Biochemist: The target is a YokE-like PH domain-containing protein from Sebaldella: MAKITMEVLEETLKKYNIENNYDNFIFGYKLSKLIGFADMQIFGIGKNSIILLPVTALGALENEKPEILKFFDEIEGFELKKGLLSHTLIISFLDGKKLKYKINKFVIPYPWHNESVKRLLDKE

The starting nanobody, numbered sequentially along its chain, is: EVQLQASGGGLVQAGGSLRLSCAASGSNARIFSSAWYRQSPGKERELVAKSIDDETEYADSVKGRFTISNDAAKNTVDLQMNSLKPEDTAVYYCNAWVNKRSKGSYRVKRVWGQGTQVTVSS

Co-folded model of the target and the binder:
Amino acid sequence: MAKITMEVLEETLKKYNIENNYDNFIFGYKLSKLIGFADMQIFGIGKNSIILLPVTALGALENEKPEILKFFDEIEGFELKKGLLSHTLIISFLDGKKLKYKINKFVIPYPWHNESVKRLLDKE
Amino acid sequence: EVQLQASGGGLVQAGGSLRLSCAASGSNARIFSSAWYRQSPGKERELVAKSIDDETEYADSVKGRFTISNDAAKNTVDLQMNSLKPEDTAVYYCNAWVNKRSKGSYRVKRVWGQGTQVTVSS
Repeated sequence: MAKITMEVLEETLKKYNIENNYDNFIFGYKLSKLIGFADMQIFGIGKNSIILLPVTALGALENEKPEILKFFDEIEGFELKKGLLSHTLIISFLDGKKLKYKINKFVIPYPWHNESVKRLLDKE
Repeated sequence: EVQLQASGGGLVQAGGSLRLSCAASGSNARIFSSAWYRQSPGKERELVAKSIDDETEYADSVKGRFTISNDAAKNTVDLQMNSLKPEDTAVYYCNAWVNKRSKGSYRVKRVWGQGTQVTVSS
């Protein structure tokens, strides 16, 4: 099982001809209503978009083109908010739809996640 | 909370110029993407100009006459309007994407300014 490193993320963006304009990458999940599966995603947060890279149950990136959500065209906003047990990412869409993901405070195999959460939630 | 404050509207003769300004208020708020819209009575609101990541787009009716610009140092979005015509008469609204970082929260949100009236007399 291959680790998802920053290099793997960058290679995936290059594979799909996507310019890497994302300063922070965080890992998030939610539980499926039907079978309890986690809907695992890596979120790249950039200047004017969020890129979504789905993660398989085995911990690998999905072999598909990542989805890009542009701030001006598609989303109303997003917020990463510190929580007691885990953090919450909320993405709000122009049509009123919302997506919610749980963001663990620390993910040992993903140092880029830990660094990104610190950068986003620390006031400095 | 982040608010946008629009200014610079008023009455001007046809052929004249106005500069609209829209300033973001609030600690740690930063504008990174913006637009200006306008609405005349009985008409739908229309996009006038937008600026995204150094790319600009203008409505056909204002091309060559209007210029949108961002000033990161002042945290403002400006609309320079030259060669004004009576049909430019409308309420102008600024709109911006703003990020705000605080302890325990990082938020990016679309924010609207209050309208400012521009009236162009013949």

Structural biologist: Every structure and binding change here comes from computation rather than measurement.

Biochemist: Would you label the nanobody's CDR3 mutation Arg110 to Tyr beneficial, detrimental or neutral?

Structural biologist: Detrimental, by prediction. Tyrosine keeps arginine's backbone hydrogen bond to the target's Glu76 and adds contact with Glu76 and Phe72. Elsewhere, our Arg101 reaches the target's Lys123, but our Ala35 loses Phe72. The new ring may disturb the existing fit around Phe72. The starting design remains our baseline.

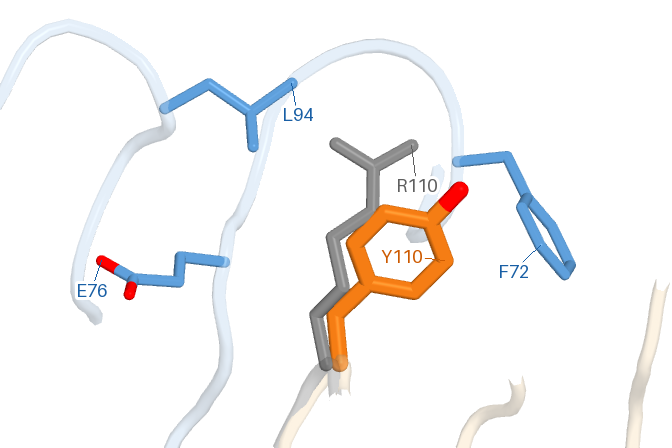
Arg110 to Tyr near Phe72, Glu76 and Leu94, with the old side chain gray, the new one orange and target residues blue. Each close-up shows one of several predicted models, with close polar atoms joined by dashes; the discussion ignores those that don't recur across predictions.

Biochemist: Is Arg107 to His, also in CDR3, an upgrade?

Structural biologist: No, it's predicted to be a sideways move. Both side chains lie against the target's Glu79. Histidine adds a hydrogen bond to it but gives up a dependable positive charge, and the two may cancel. Arg107 stays.

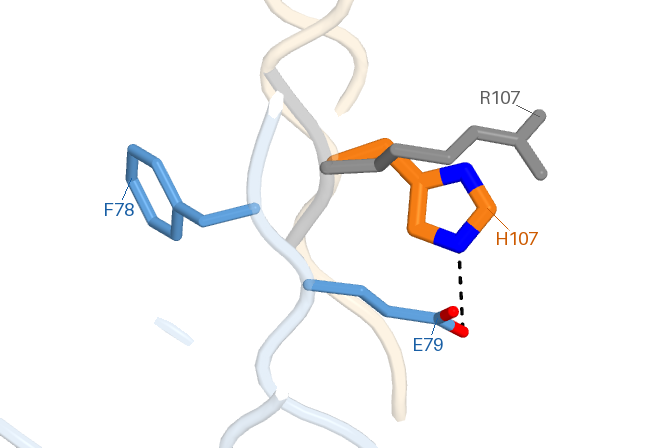
Arg107 to His beside the target's Phe78 and Glu79.

Biochemist: What would you expect from Phe32 to Pro in CDR1?

Structural biologist: Expect weaker binding, likely. Phenylalanine touches the target's Lys47 and Phe71, while proline reaches only Lys47. Our Ser105 also loses its hydrogen bond to the target's Glu79. New polar links from CDR2 to the target's Asp73 and Asn48 apparently cannot replace the aromatic contact, so we keep Phe32.

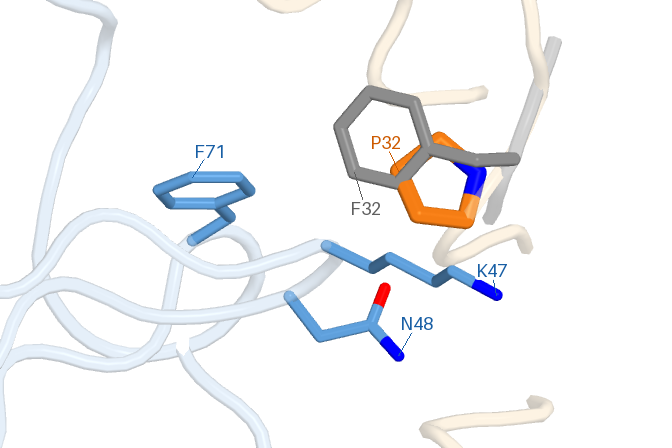
Phe32 to Pro with the target's Lys47, Asn48 and Phe71.

Biochemist: Does Phe32 to Trp undermine what the baseline does well?

Structural biologist: No, it builds on it, with a large predicted gain. Tryptophan retains the target's Lys47 and Phe71 and extends to Gly46. Our Arg101 gains a hydrogen bond to the target's Asp122 backbone, while our Trp97 loses Gly77. The broader ring probably covers this patch more fully. This mutant becomes the baseline.

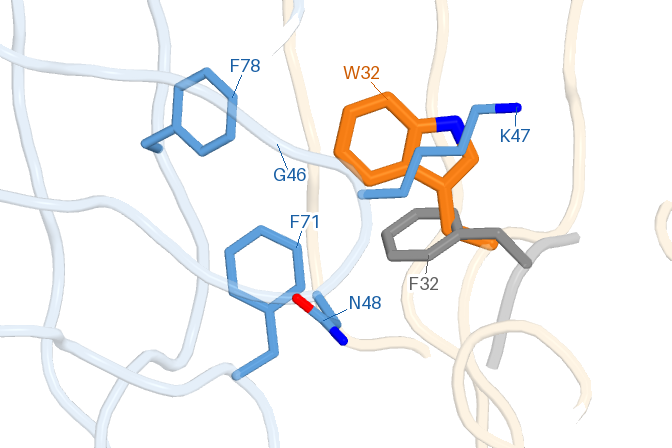
Phe32 to Trp among the target's Gly46, Lys47, Asn48, Phe71 and Phe78.

Biochemist: What is the expected outcome of Lys109 to Arg in CDR3?

Structural biologist: Probably unchanged binding. Either side chain only grazes the target's Glu76 and Gly77, and the charge is the same. Our Ser33 gains a hydrogen bond to the target's Lys47 backbone, while our Val108 loses Phe71. We keep lysine.

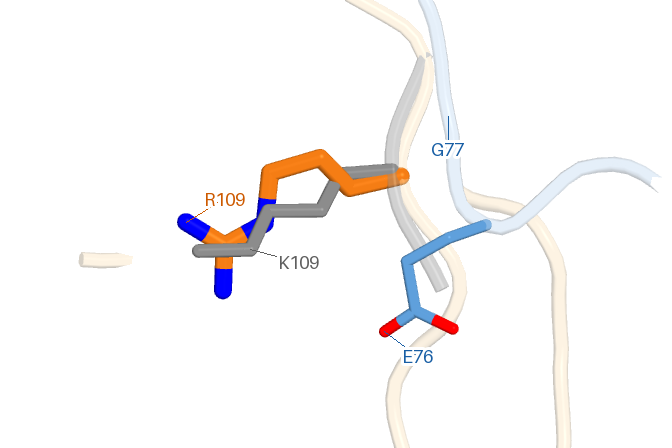
Lys109 to Arg near the target's Glu76 and Gly77.

Biochemist: Suppose we combine Trp32 to Tyr with Gly104 to Ala in CDR3. Is binding predicted to drop?

Structural biologist: Yes, it's predicted to drop. Tyrosine holds none of tryptophan's contacts with the target's Gly46, Lys47 and Phe71, and our Val108 loses Phe71 too. Alanine preserves glycine's backbone bond to the target's Lys82, and its neighbors gain contacts. That points toward position 32, though the paired mutations can't be separated. Neither is kept.

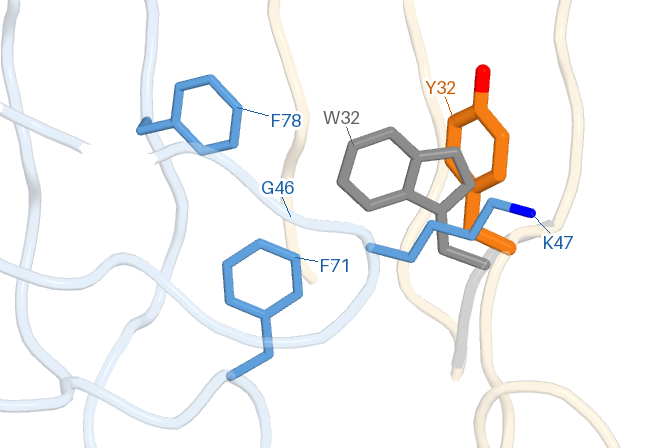
Trp32 to Tyr with the target's Gly46, Lys47, Phe71 and Phe78.

Biochemist: Which label fits Ser105 to Ile in CDR3?

Structural biologist: Neutral, in the model. Serine's hydrogen bond to the target's Glu79 gives way to simple contact, while our Arg107 forms a salt bridge with that glutamate. One polar partner seems to substitute for another. Ser105 stays.

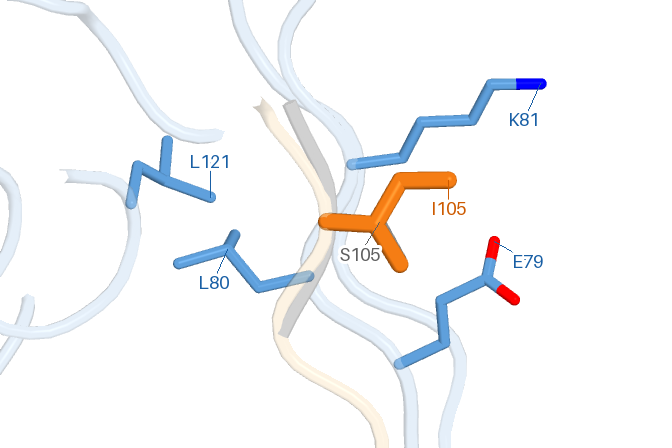
Ser105 to Ile near the target's Glu79, Leu80, Lys81 and Leu121.

Biochemist: Is Ser34 to Thr with Ala35 to Ser, both in CDR1, an upgrade?

Structural biologist: No, a predicted downgrade. Position 34 loses its faint touch on the target's Phe72, and position 35 goes from resting against that ring to skimming it. Our Trp32 also loses the target's Gly46. A hydroxyl may suit Phe72 less than alanine's plain methyl, but either mutation could be responsible. We drop both.

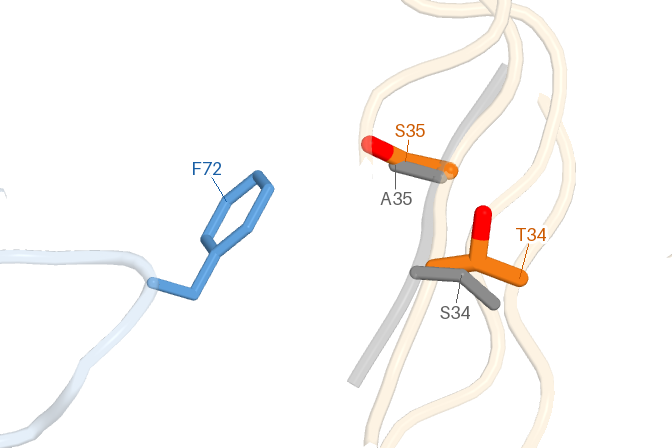
Ser34 to Thr and Ala35 to Ser beside the target's Phe72.

Biochemist: What should I expect from Ser105 to Arg?

Structural biologist: Expect roughly unchanged binding. Arginine lies along the target's Glu79 and replaces the hydrogen bond with a salt bridge, and our Gly104 adds a backbone bond to the target's Leu121. Ion pairs compete with water, which may explain the lack of benefit. With isoleucine also tolerated, this position looks permissive. We keep serine.

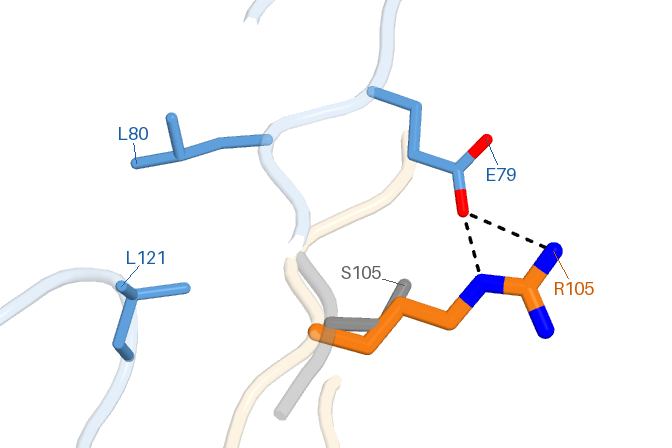
Ser105 to Arg near the target's Glu79, Leu80 and Leu121.

Biochemist: Does Ser33 to Pro in CDR1 undermine the baseline?

Structural biologist: No, the model says it builds on it. Serine touches only the target's Phe72, whereas proline meets Lys47, Asn48, Phe71 and Phe72, although our Val108 loses Phe71. Its nonpolar ring plausibly suits the two phenylalanines and may stiffen the loop. Pro33 joins Trp32 in the baseline.

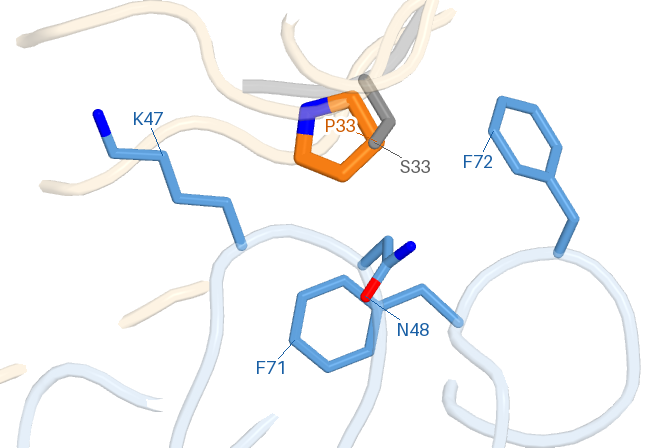
Ser33 to Pro among the target's Lys47, Asn48, Phe71 and Phe72.

Biochemist: What is the expected outcome of Val108 to Ala in CDR3?

Structural biologist: Probably greatly diminished binding. Alanine retains both the backbone bond and the contact with the target's Phe78. But our Trp32 loses the target's Gly46, Phe71 and Phe78, while our Trp97 gains contact with Ile75, Glu76 and Gly77. I infer that valine's bulk supports the hydrophobic cluster holding Trp32 in place. Val108 stays.

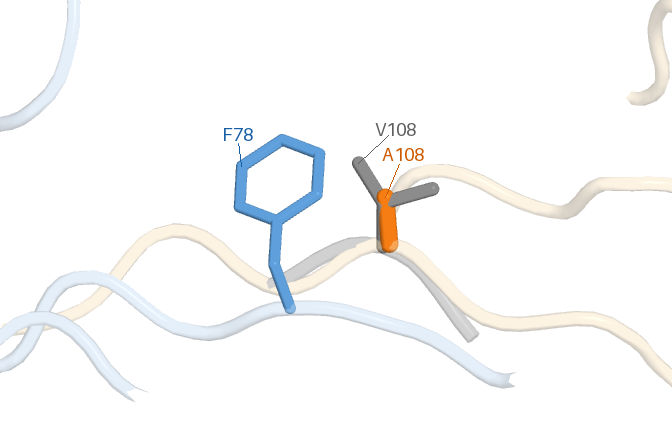
Val108 to Ala beside the target's Phe78.

Biochemist: Assume Trp97 to Tyr in CDR3. Is binding predicted to fall?

Structural biologist: Yes, it's predicted to fall. Tyrosine keeps tryptophan's contacts with the target's Phe71 and Phe72 and its bond to the Ile75 backbone, even adding one to the Phe72 backbone. However, our Trp32 loses Phe78 and our Ser105 loses its bond to Glu79. The smaller ring may fill the space less well. We keep Trp97.

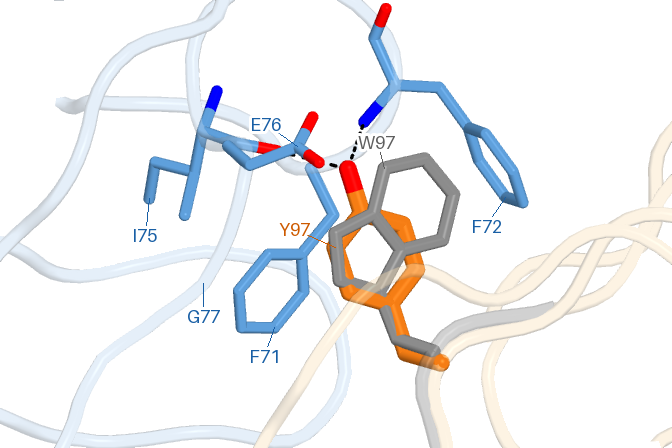
Trp97 to Tyr with the target's Phe71, Phe72, Ile75, Glu76 and Gly77.

Biochemist: Is Ser34 to Met beneficial, detrimental or neutral?

Structural biologist: Predicted detrimental. Both residues only brush the target's Phe72, so the contacts don't explain it. Ser34 stays.

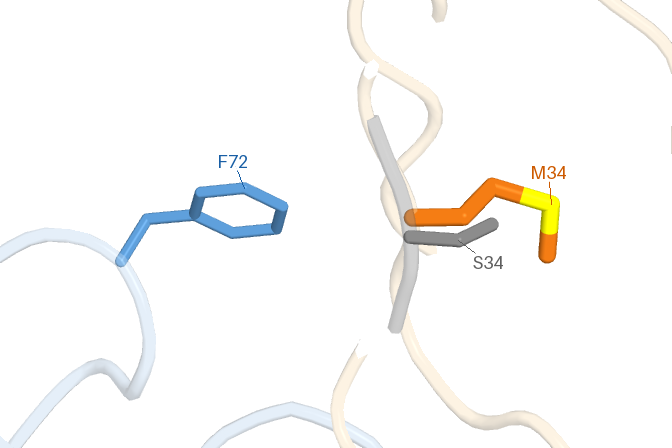
Ser34 to Met near the target's Phe72.

Biochemist: Is Ile52 to Val in CDR2 an upgrade?

Structural biologist: No, the prediction is a sideways move. Valine is one carbon smaller but still meets the target's Asn48 and Phe72, so either branched hydrophobic residue seems sufficient. We keep isoleucine.

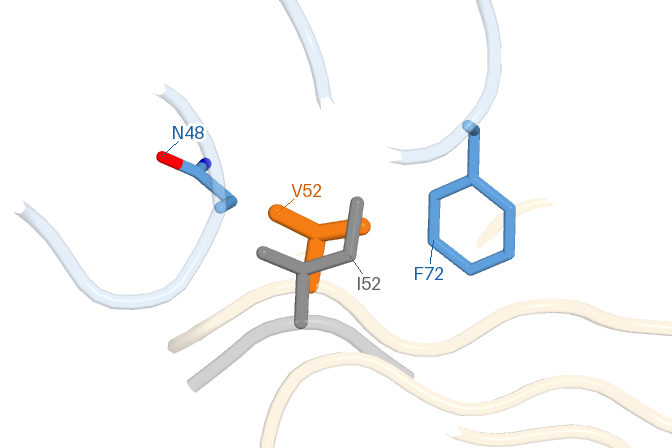
Ile52 to Val beside the target's Asn48 and Phe72.

Biochemist: What would you expect from Arg107 to His on the present baseline?

Structural biologist: Expect about the same binding. Histidine rests against the target's Glu79 as arginine does, this time without a hydrogen bond. That bond evidently makes little difference, and Arg107 stays.

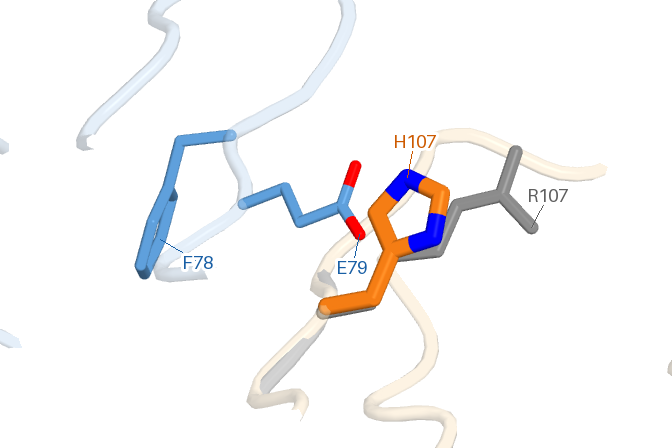
Arg107 to His with the target's Phe78 and Glu79.

Biochemist: Does Arg30 to Glu in CDR1, together with Arg110 to Asn, undermine the baseline?

Structural biologist: No, it's predicted to build on it. Arg30 has no lasting target contact, whereas glutamate forms a salt bridge with the target's Lys47. Asn110 keeps the backbone bond and contact with the target's Glu76, giving up Leu94. Matching Lys47's charge is an attractive explanation, but neither mutation appears alone, so the credit belongs to the pair. Both enter the baseline.

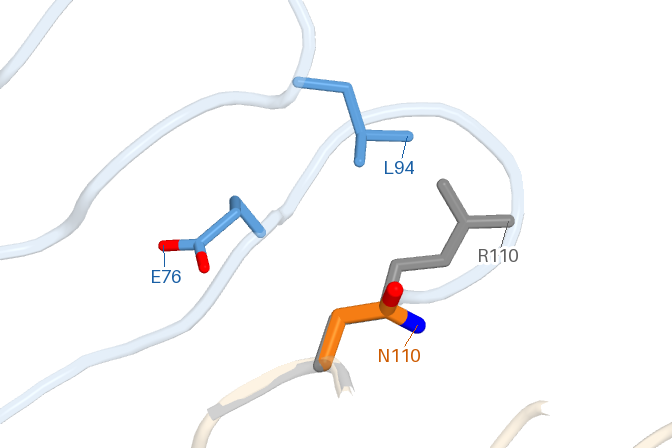
Arg110 to Asn near the target's Glu76 and Leu94.

Biochemist: What is the expected outcome of Trp97 to Phe?

Structural biologist: Probably much weaker binding. Phenylalanine touches the target's Phe71, Phe72 and Ile75, but cannot make tryptophan's hydrogen bonds to the Ile75 and Glu76 backbone. Tyrosine can donate a hydrogen bond and suffers less, which suggests that both ring size and a donor matter. Trp97 stays.

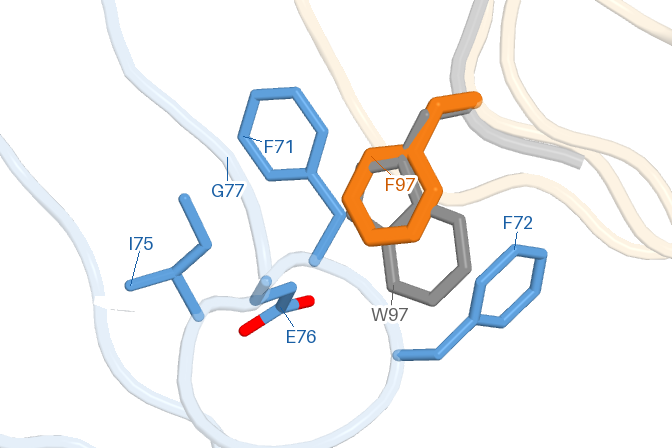
Trp97 to Phe with the target's Phe71, Phe72, Ile75, Glu76 and Gly77.

Biochemist: Which design comes out best overall?

Structural biologist: The one carrying Arg30 to Glu, Phe32 to Trp, Ser33 to Pro and Arg110 to Asn. It has a confidently modelled interface and is predicted to bind far better than the start.

Its sequence is: EVQLQASGGGLVQAGGSLRLSCAASGSNAEIWPSAWYRQSPGKERELVAKSIDDETEYADSVKGRFTISNDAAKNTVDLQMNSLKPEDTAVYYCNAWVNKRSKGSYRVKNVWGQGTQVTVSS

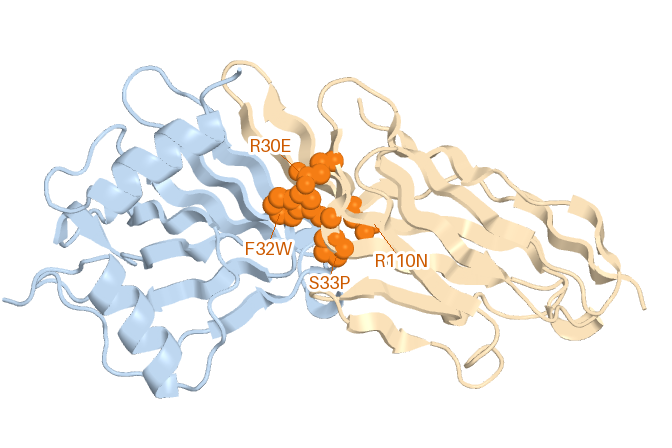
The final complex, with the target pale blue, the nanobody pale orange and the side chains that differ from the start as orange spheres.

Biochemist: So what does this target want from a binder?

Structural biologist: The predictions favor close hydrophobic coverage of its Phe71, Phe72 and Phe78. On the nanobody, that means a broad tryptophan at 32, proline at 33, valine's bulk at 108, and a tryptophan at 97 that also bonds to the target's backbone. Ala35 and isoleucine or valine at 52 complete the cover over Phe72.

Alongside, CDR3 residues 104, 106, 108 and 110 pair their backbone with the target's Lys82, Leu80, Phe78 and Glu76, like an added strand, and our Tyr106 lies against the target's Phe78 and Leu120. The intervening positions 105, 107 and 109 tolerate the substitutions tried, and extra polar bonds to the target's Glu79 bring no clear gain. Glutamate at 30, facing the target's Lys47, is favored together with asparagine at 110.

The predictions argue against shrinking 32, 97 or 108, enlarging 34, or putting tyrosine at 110. Even a mutation that keeps its own contacts can be costly when it loosens a neighbor's.